Side-chain swaps in a minibinder for a resolvase domain

The target was the N-terminal domain of a resolvase from Actinomycetes.

Target sequence: MDNAIIYARSAGNSEQQVKRQRKLCRSYLREVGLTEVGFVAEYGHPGRGLSVVVNAAASKGATEVIICDLSRLGRTSLVNLKNSNLLEEAGLTIHVAAGIVSGPVTDDDIRDKMLLFAETDLNTLYGDDVTER

Starting binder: MSERLVRYLNQIAFNYGLDVIREGLDLNELKEVLEEHKRHLSPEEFREFIRKYGPIHLEEARKVGKEEEVREILEEVLR

Predicted starting complex, target first:
């Protein structure tokens, strides 16, 4: 039985949204058989709260981090990739509890994001002629 | 683009849009997120995103009295 940290975030300083996210993440944890050993709430942009998650995971022996949906890690693809990498480099498996797709975020998902950003950079440097779609 | 990546990106844009509407954030943030999402997708992929999830954004907007404003944003990004 693996230990998990729940990470919740509200951009609008909503305690109600954070409580709702924790509730959804707890339902997910029960379904997949993970144990909640910590809860981190962040208000505003994702940042220091993710460092708190990493530190809590190390101190409490957690290998899993649960978020309600992927937008918790950022509103843009670049920020989301950065934060996903931060958590995974710390040895944590990221789980999405509720959203279009629930379950663990795989290495293939991260690789696909990296390929998207490489393509976007080419569009920025060389214009639409290279990858227009 | 891989189907998994499209679903990943859709989840970010869809759920952030719900937050903007439900939490009463500046609706210009919804427009910005949708425009950014549009830049990452093909026109067909973006139209399918709006077809599937736009009605949900509109329903949430109706609950908070902002349906017309959100409708205008959705129409604008589809141009």
């Amino acid at each position: 039985m693996d230990n998990a940290i729940i990470y919740a975030r509200s951009a609008g300083n909503s305690e109600q949204q954070v409580k709702r996210q924790r509730k959804l993440c707890r339902s997910y944890l029960r379904e997949v058989g993970l144990t909640e050993v910590g809860f981190v709430a962040e208000y505003g942009h994702p940042g220091r709260g993710l460092s708190v998650v990493v530190n809590a995971a190390a101190s409490k022996g957690a290998t899993e981090v649960i978020i309600c949906d992927l937008s918790r890690l950022g509103r843009t693809s670049l920020v989301n990739l950065k934060n996903s990498n931060l958590l995974e480099e710390a040895g944590l498996t990221i789980h999405v509890a509720a959203g279009i797709v629930s379950g663990p975020v795989t290495d293939d998902d991260i690789r696909d994001k990296m390929l998207l950003f490489a393509e976007t950079d080419l569009n920025t440097l060389y214009g639409d002629d290279v990858t227009e779609r | 683009m891989s189907e998994r990546l499209v679903r990943y990106l859709n989840q970010i844009a869809f759920n952030y849009g719900l937050d903007v509407i439900r939490e009463g954030l500046d609706l210009n943030e919804l427009k910005e997120v949708l425009e950014e999402h549009k830049r990452h997708l093909s026109p067909e992929e973006f139209r399918e995103f709006i077809r599937k999830y736009g009605p949900i954004h509109l329903e949430e907007a109706r609950k908070v009295g902002k349906e017309e404003e959100v409708r205008e944003i959705l129409e604008e990004v589809l141009r």

All structures and effects here were computed, and none has been confirmed by experiment.

1. The first mutant was L25V+E36D. The binder's loop residue L25 grazed target A11 and G12, while E36, on its second helix, rested against target T76. Predicted binding came out weaker than for the starting binder, which remained the working design. The mutant could not be placed reliably on the target. Both swaps shortened a side chain, so lost reach at either site may have mattered.

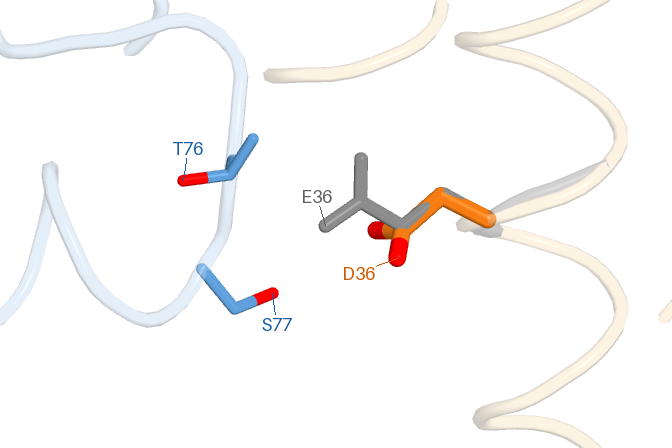
E36D near target T76 and S77, overlaid on the earlier pose, with the old side chain gray, the new one orange and target residues blue. In every panel, a dashed line is a polar contact in that particular model; the description keeps to bonds found in a majority of the models.

2. E23P changed a glutamate at the end of the binder's first helix that hydrogen-bonded to target S10, Q17 and the backbone of G12. The predicted effect on binding was strongly unfavorable, and no dependable pose emerged. Proline lacks a polar tip for those bonds and may also have distorted the helix.

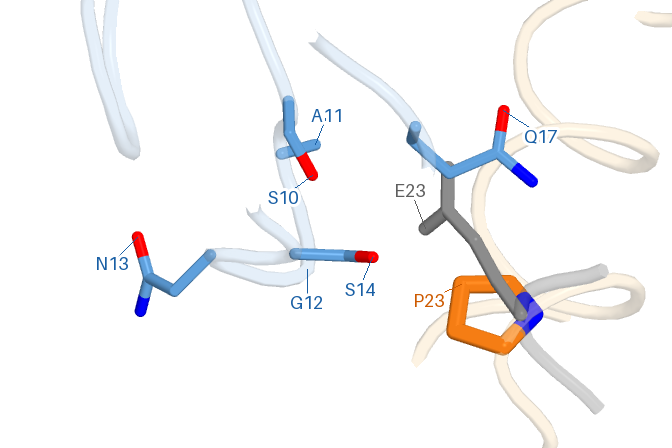
E23P beside target S10, G12 and Q17.

3. E23M put methionine at the same spot facing target S10, G12 and Q17. The computed verdict was detrimental, with the binder's position uncertain. Methionine suits a helix, so this suggested that the site needed a hydrogen-bonding group as well as an intact backbone.

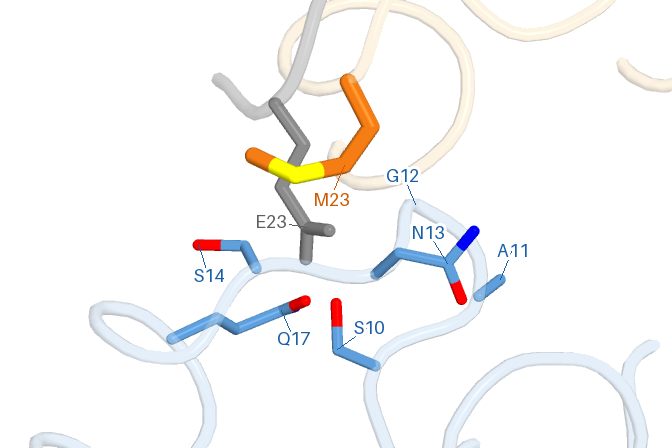
E23M beside target S10, G12 and Q17.

4. V33L enlarged a residue on the binder's second helix that only brushed target R75. Modelled binding came out weaker than for the working design, and there was no trustworthy pose. So faint an original contact did little to explain the loss.

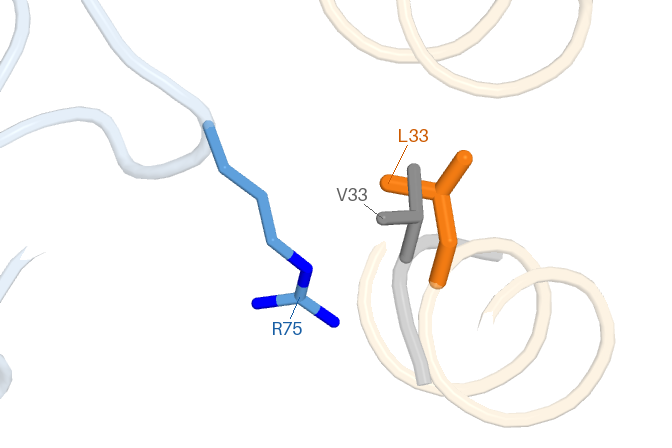
V33L next to target R75.

5. I12Y+Y53F changed the binder's I12, which sat against target L70 and N80, and its third-helix Y53, which lay on target I100. The pair was predicted to be very unfavorable for binding and gave no settled placement. Tyrosine may have been too bulky at 12, though the hydroxyl removed at 53 could also have mattered.

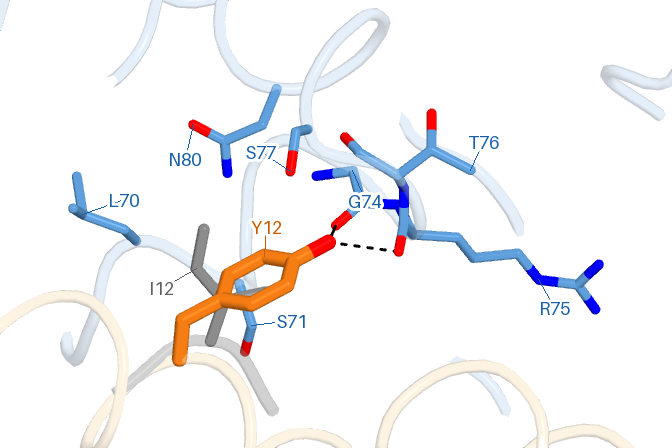
I12Y among target L70, R75 and N80.

6. Q11K replaced a first-helix glutamine of the binder that hydrogen-bonded to the backbone of target L70 and V101 while nestling against L70, G99 and I100. The swap was judged highly detrimental to predicted binding, leaving the pose unresolved. A positive charge probably fitted poorly in these largely nonpolar surroundings.

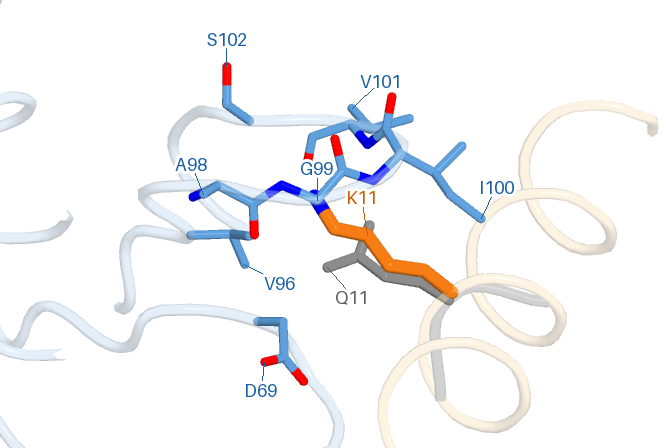
Q11K overlaid on the earlier pose, near target D69, I100 and V101.

7. Q11R tried arginine in place of that glutamine and its bonds to the target backbone. Computed binding came out far weaker than for the working design, again without a reliable pose. Arginine donates hydrogen bonds readily, but it likely could not match the size and geometry of the neutral amide.

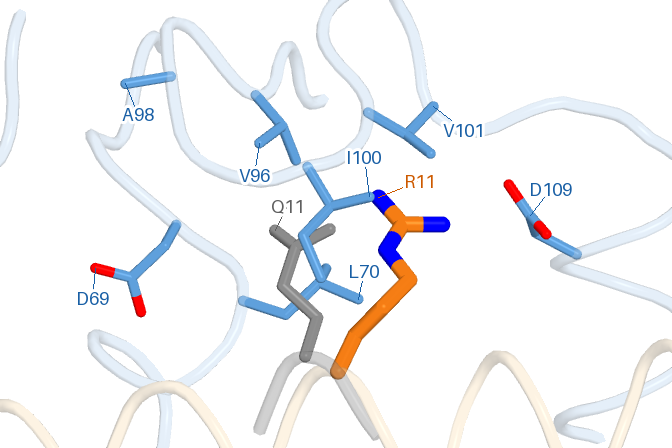
Q11R near target L70, I100 and V101.

8. Q11L+D19Y made the same binder position nonpolar and also replaced D19, which formed a salt bridge with target R72 and a hydrogen bond with Q17. The expected effect on binding was sharply unfavorable, and the complex was poorly defined. Leucine gave up the amide and tyrosine gave up the charge, so either could have been responsible.

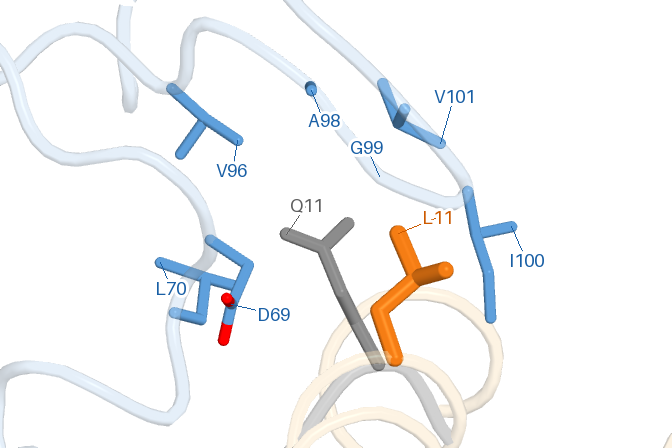
Q11L overlaid on the earlier pose, near target L70, G99 and V101.

9. R7K+D19E kept the charges at two sites on the binder's first helix: R7, which leaned on target V101, and D19, the partner of target R72 and Q17. The predicted verdict was beneficial, and this became the working design. K7 stayed on V101. E19 kept the R72 salt bridge, added one to target R9 and hydrogen-bonded to the backbone of A11, though both it and binder E23 were left without a bond to Q17. Glutamate's extra reach was a plausible reason, but neither swap was tested alone.

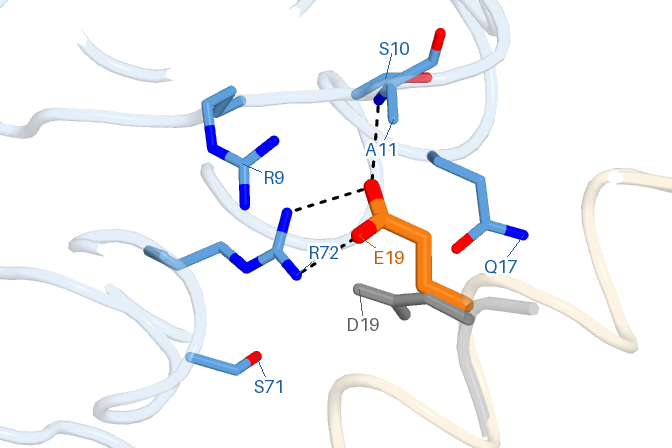
D19E among target R9, A11, Q17 and R72.

10. I12L shifted the branch point of a binder side chain that now touched target L70, R75 and N80. Predicted binding came out weaker than for the working design. Leucine kept L70 but traded the others for S71 and S77. Binder Q11 lost its bond to the L70 backbone, and binder E29 and E32 lost their salt bridges to R75, which paired with E36 instead. Isoleucine's shape apparently helped keep this area in register.

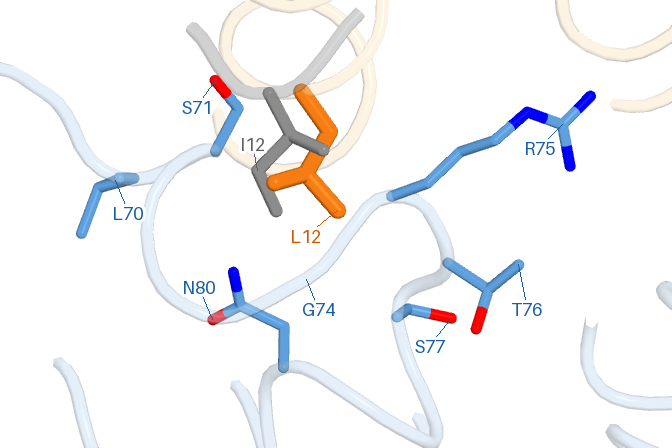
I12L among target L70, S71, R75, S77 and N80.

11. F14I removed an aromatic ring on the binder's first helix that covered target I100. The modelled effect on binding was heavily unfavorable, with no convincing placement. Being hydrophobic was seemingly not enough, and the ring's broad face may have been needed against this loop residue.

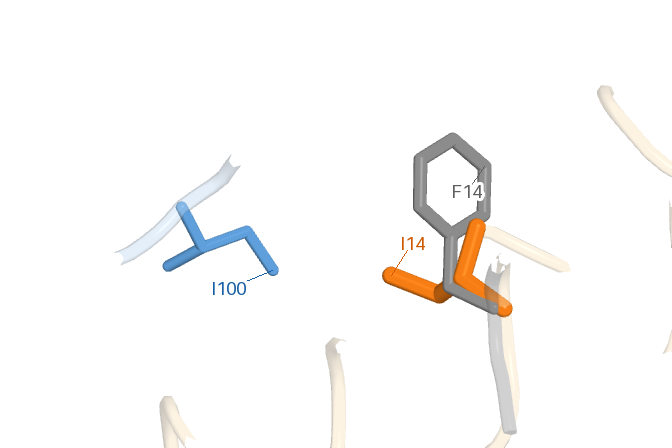
F14I next to target I100.

12. N10S shrank a first-helix residue of the binder that lay just within reach of target I100. The swap was computed to be beneficial and joined the working design. S10 still only skimmed I100. Elsewhere, binder H40 gained a contact with target F117, and binder L5 lost one with target D112. The local contacts did not explain the gain.

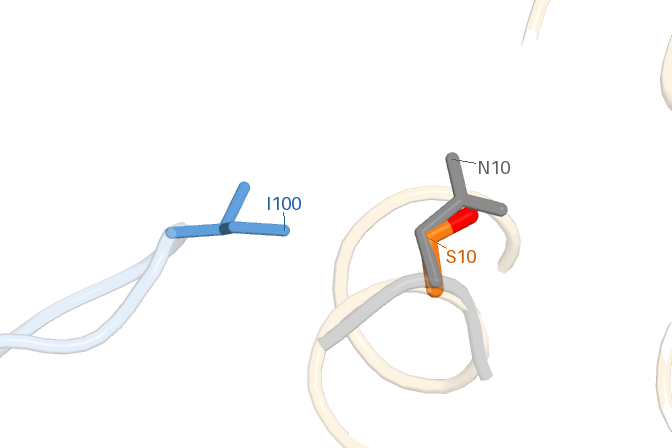
N10S next to target I100.

13. E23N returned to the binder's E23, which by now hydrogen-bonded to target S10 and the backbone of A11 and G12, and also touched S14 and Q17. Predicted binding came out stronger than for the working design, so the swap was kept. N23 gave up those bonds but lay against G12 and bonded to Q17, while binder E19 gained its own bond to Q17. Unlike proline or methionine, asparagine stayed polar, and being short and neutral it may have made a better neighbor for E19.

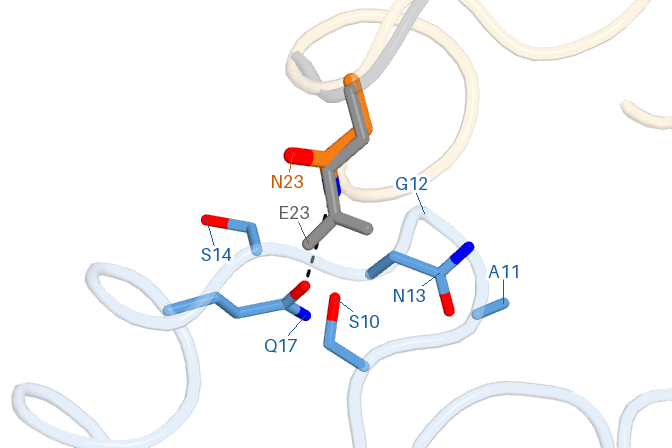
E23N beside target S10, G12 and Q17.

14. F14N+E32K changed the binder's ring on target I100 and a second-helix glutamate that formed a salt bridge with target R75. The predicted effect on binding was severely unfavorable, and no firm pose was found. Losing the ring had been costly before, so the harm could not be pinned on lysine, even though it would be expected to repel R75.

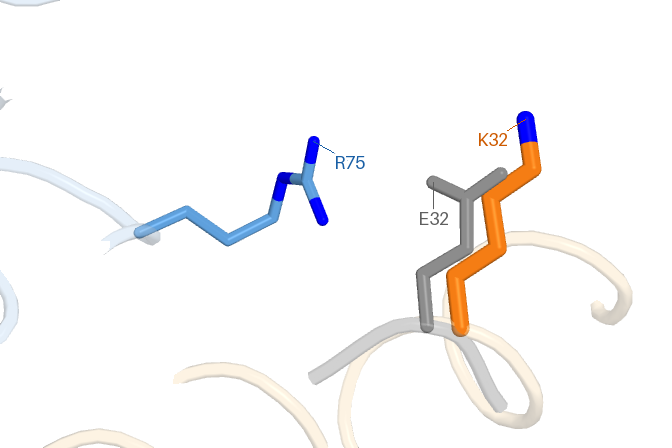
E32K next to target R75.

15. E19V+E32K combined that charge reversal near target R75 with a swap of binder E19, which bridged to target R72 and hydrogen-bonded to A11 and Q17. The computed verdict was strongly detrimental, and the binder's placement was doubtful. Each swap removed an acid from beside a target arginine, a likely cost, although their shares could not be separated.

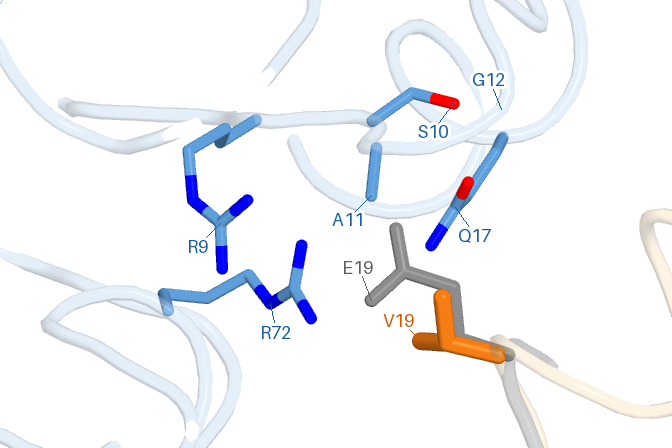
E19V overlaid on the earlier pose, near target A11, Q17 and R72.

16. R4M+L5P altered the start of the binder's first helix, where R4 had no consistent partner and L5 lay against target D109, I110 and K113. Modelled binding came out much weaker than for the working design. M4 reached target V101 and P5 kept leucine's neighbors, but hydrogen bonds from binder Y8 to the target P104 backbone and from binder E36 to target S77 disappeared. Proline may have disturbed the helix, though methionine could have contributed.

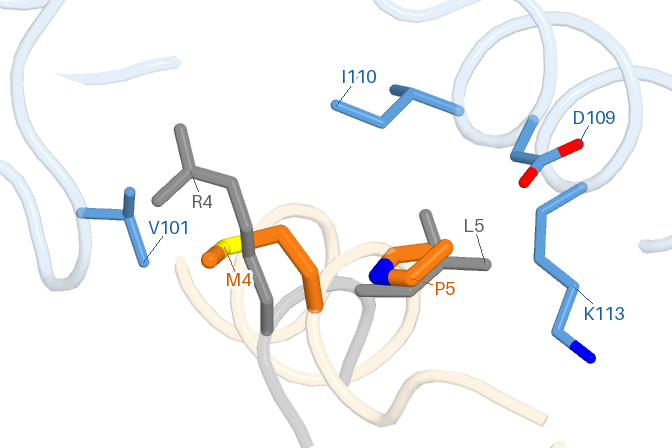
R4M+L5P near target V101, D109, I110 and K113.

17. E19Y+L25W put large rings at binder E19, the partner of target A11, Q17 and R72, and at binder L25, which also rested on A11. The expected effect on binding was very unfavorable, with no credible pose. The lost salt bridge, crowding around A11, or both might have accounted for it.

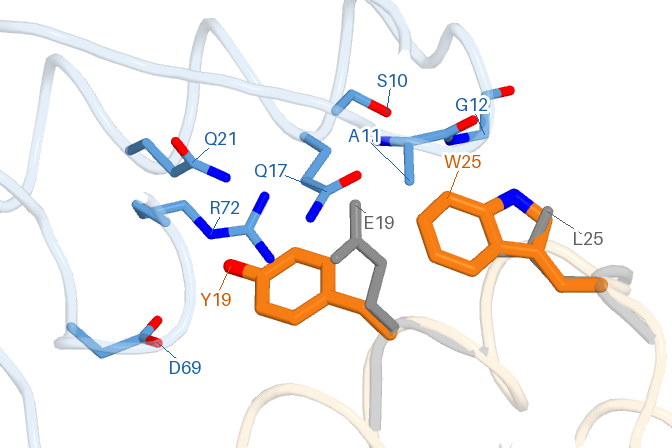
E19Y+L25W overlaid on the earlier pose, near target A11, G12, Q17 and R72.

18. R39Q neutralized an arginine on the binder's second helix that formed a salt bridge with target D121. The swap was predicted to be highly detrimental. Q39 found no lasting partner, and farther away binder L5 lost target I110 and binder Y8 lost its bond to target P104. The charge pair probably helped steady the whole binder.

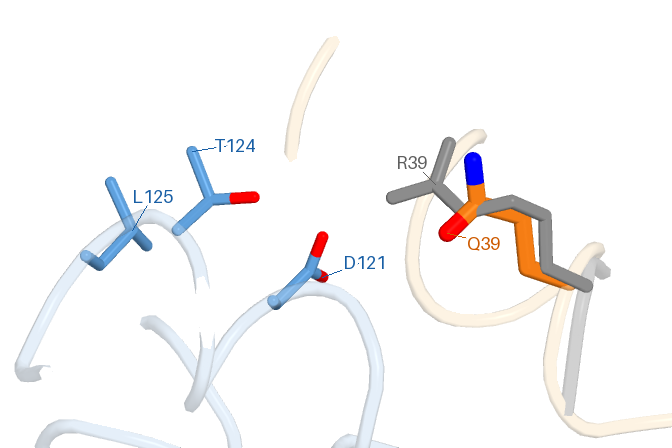
R39Q near target D121, T124 and L125.

19. L25F placed a ring at the binder loop position resting on target A11. Computed binding came out far weaker than for the working design. F25 touched both A11 and G12, but binder Y8 lost its bond to target P104, L9 lost target M114, and E19 no longer lay against target Q17. The ring may have nudged the binder out of its best seat.

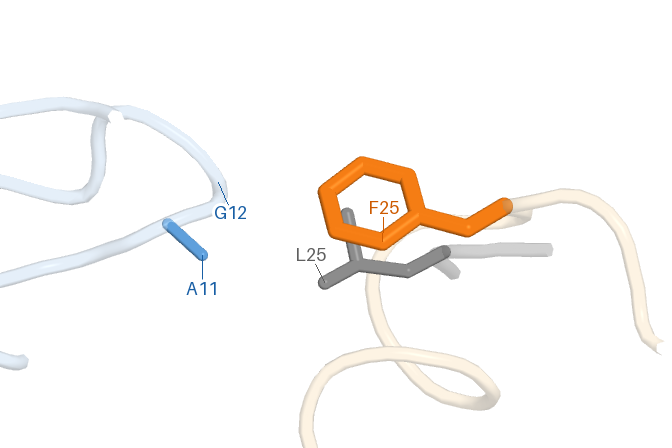
L25F beside target A11 and G12.

The best design overall was mutant 13, carrying R7K+N10S+D19E+E23N. It was predicted to bind far better than the starting binder, with a confidently modelled interface.

Final binder: MSERLVKYLSQIAFNYGLEVIRNGLDLNELKEVLEEHKRHLSPEEFREFIRKYGPIHLEEARKVGKEEEVREILEEVLR

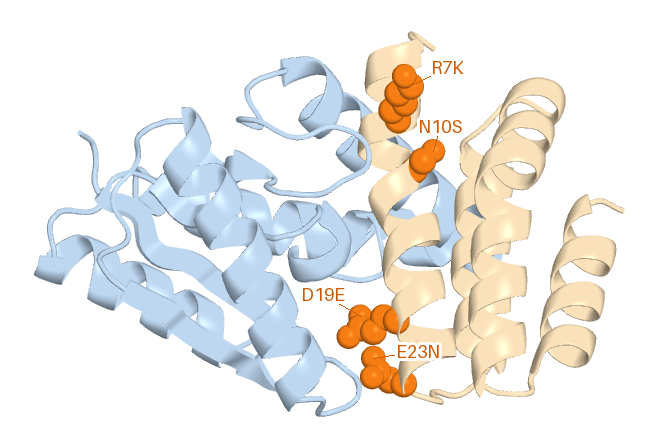
The final complex, with the target pale blue, the binder pale orange and side chains that differ from the start as orange spheres.

The predictions favored a binder whose first helix carried most of the interface. They preferred a neutral glutamine at 11 for the target's L70 backbone, isoleucine at 12 against target R75 and N80, and an aromatic ring at 14 over target I100. Binder L5, Y8 and L9 extended the contact toward target I110, K113 and M114, and Y8's bond to the target P104 backbone vanished in several mutants predicted to be much weaker.

Around that core, the predictions favored complementary charges and compact side chains: glutamate at 19 for target R72, asparagine at 23 for target Q17, arginine at 39 for target D121, and leucine at 25 on target A11. Binder E29 and E32 paired with target R75, though neither was tested alone. Lysine at 7 and serine at 10 were retained without a clear structural reason.

The predictions argued against a positive charge at 11, losing the ring at 14 or the charge at 39, nonpolar residues at 23, and extra bulk at 25 or 33. Proline at 5, lysine at 32 and uncharged residues at 19 also looked risky, but appeared only in paired swaps.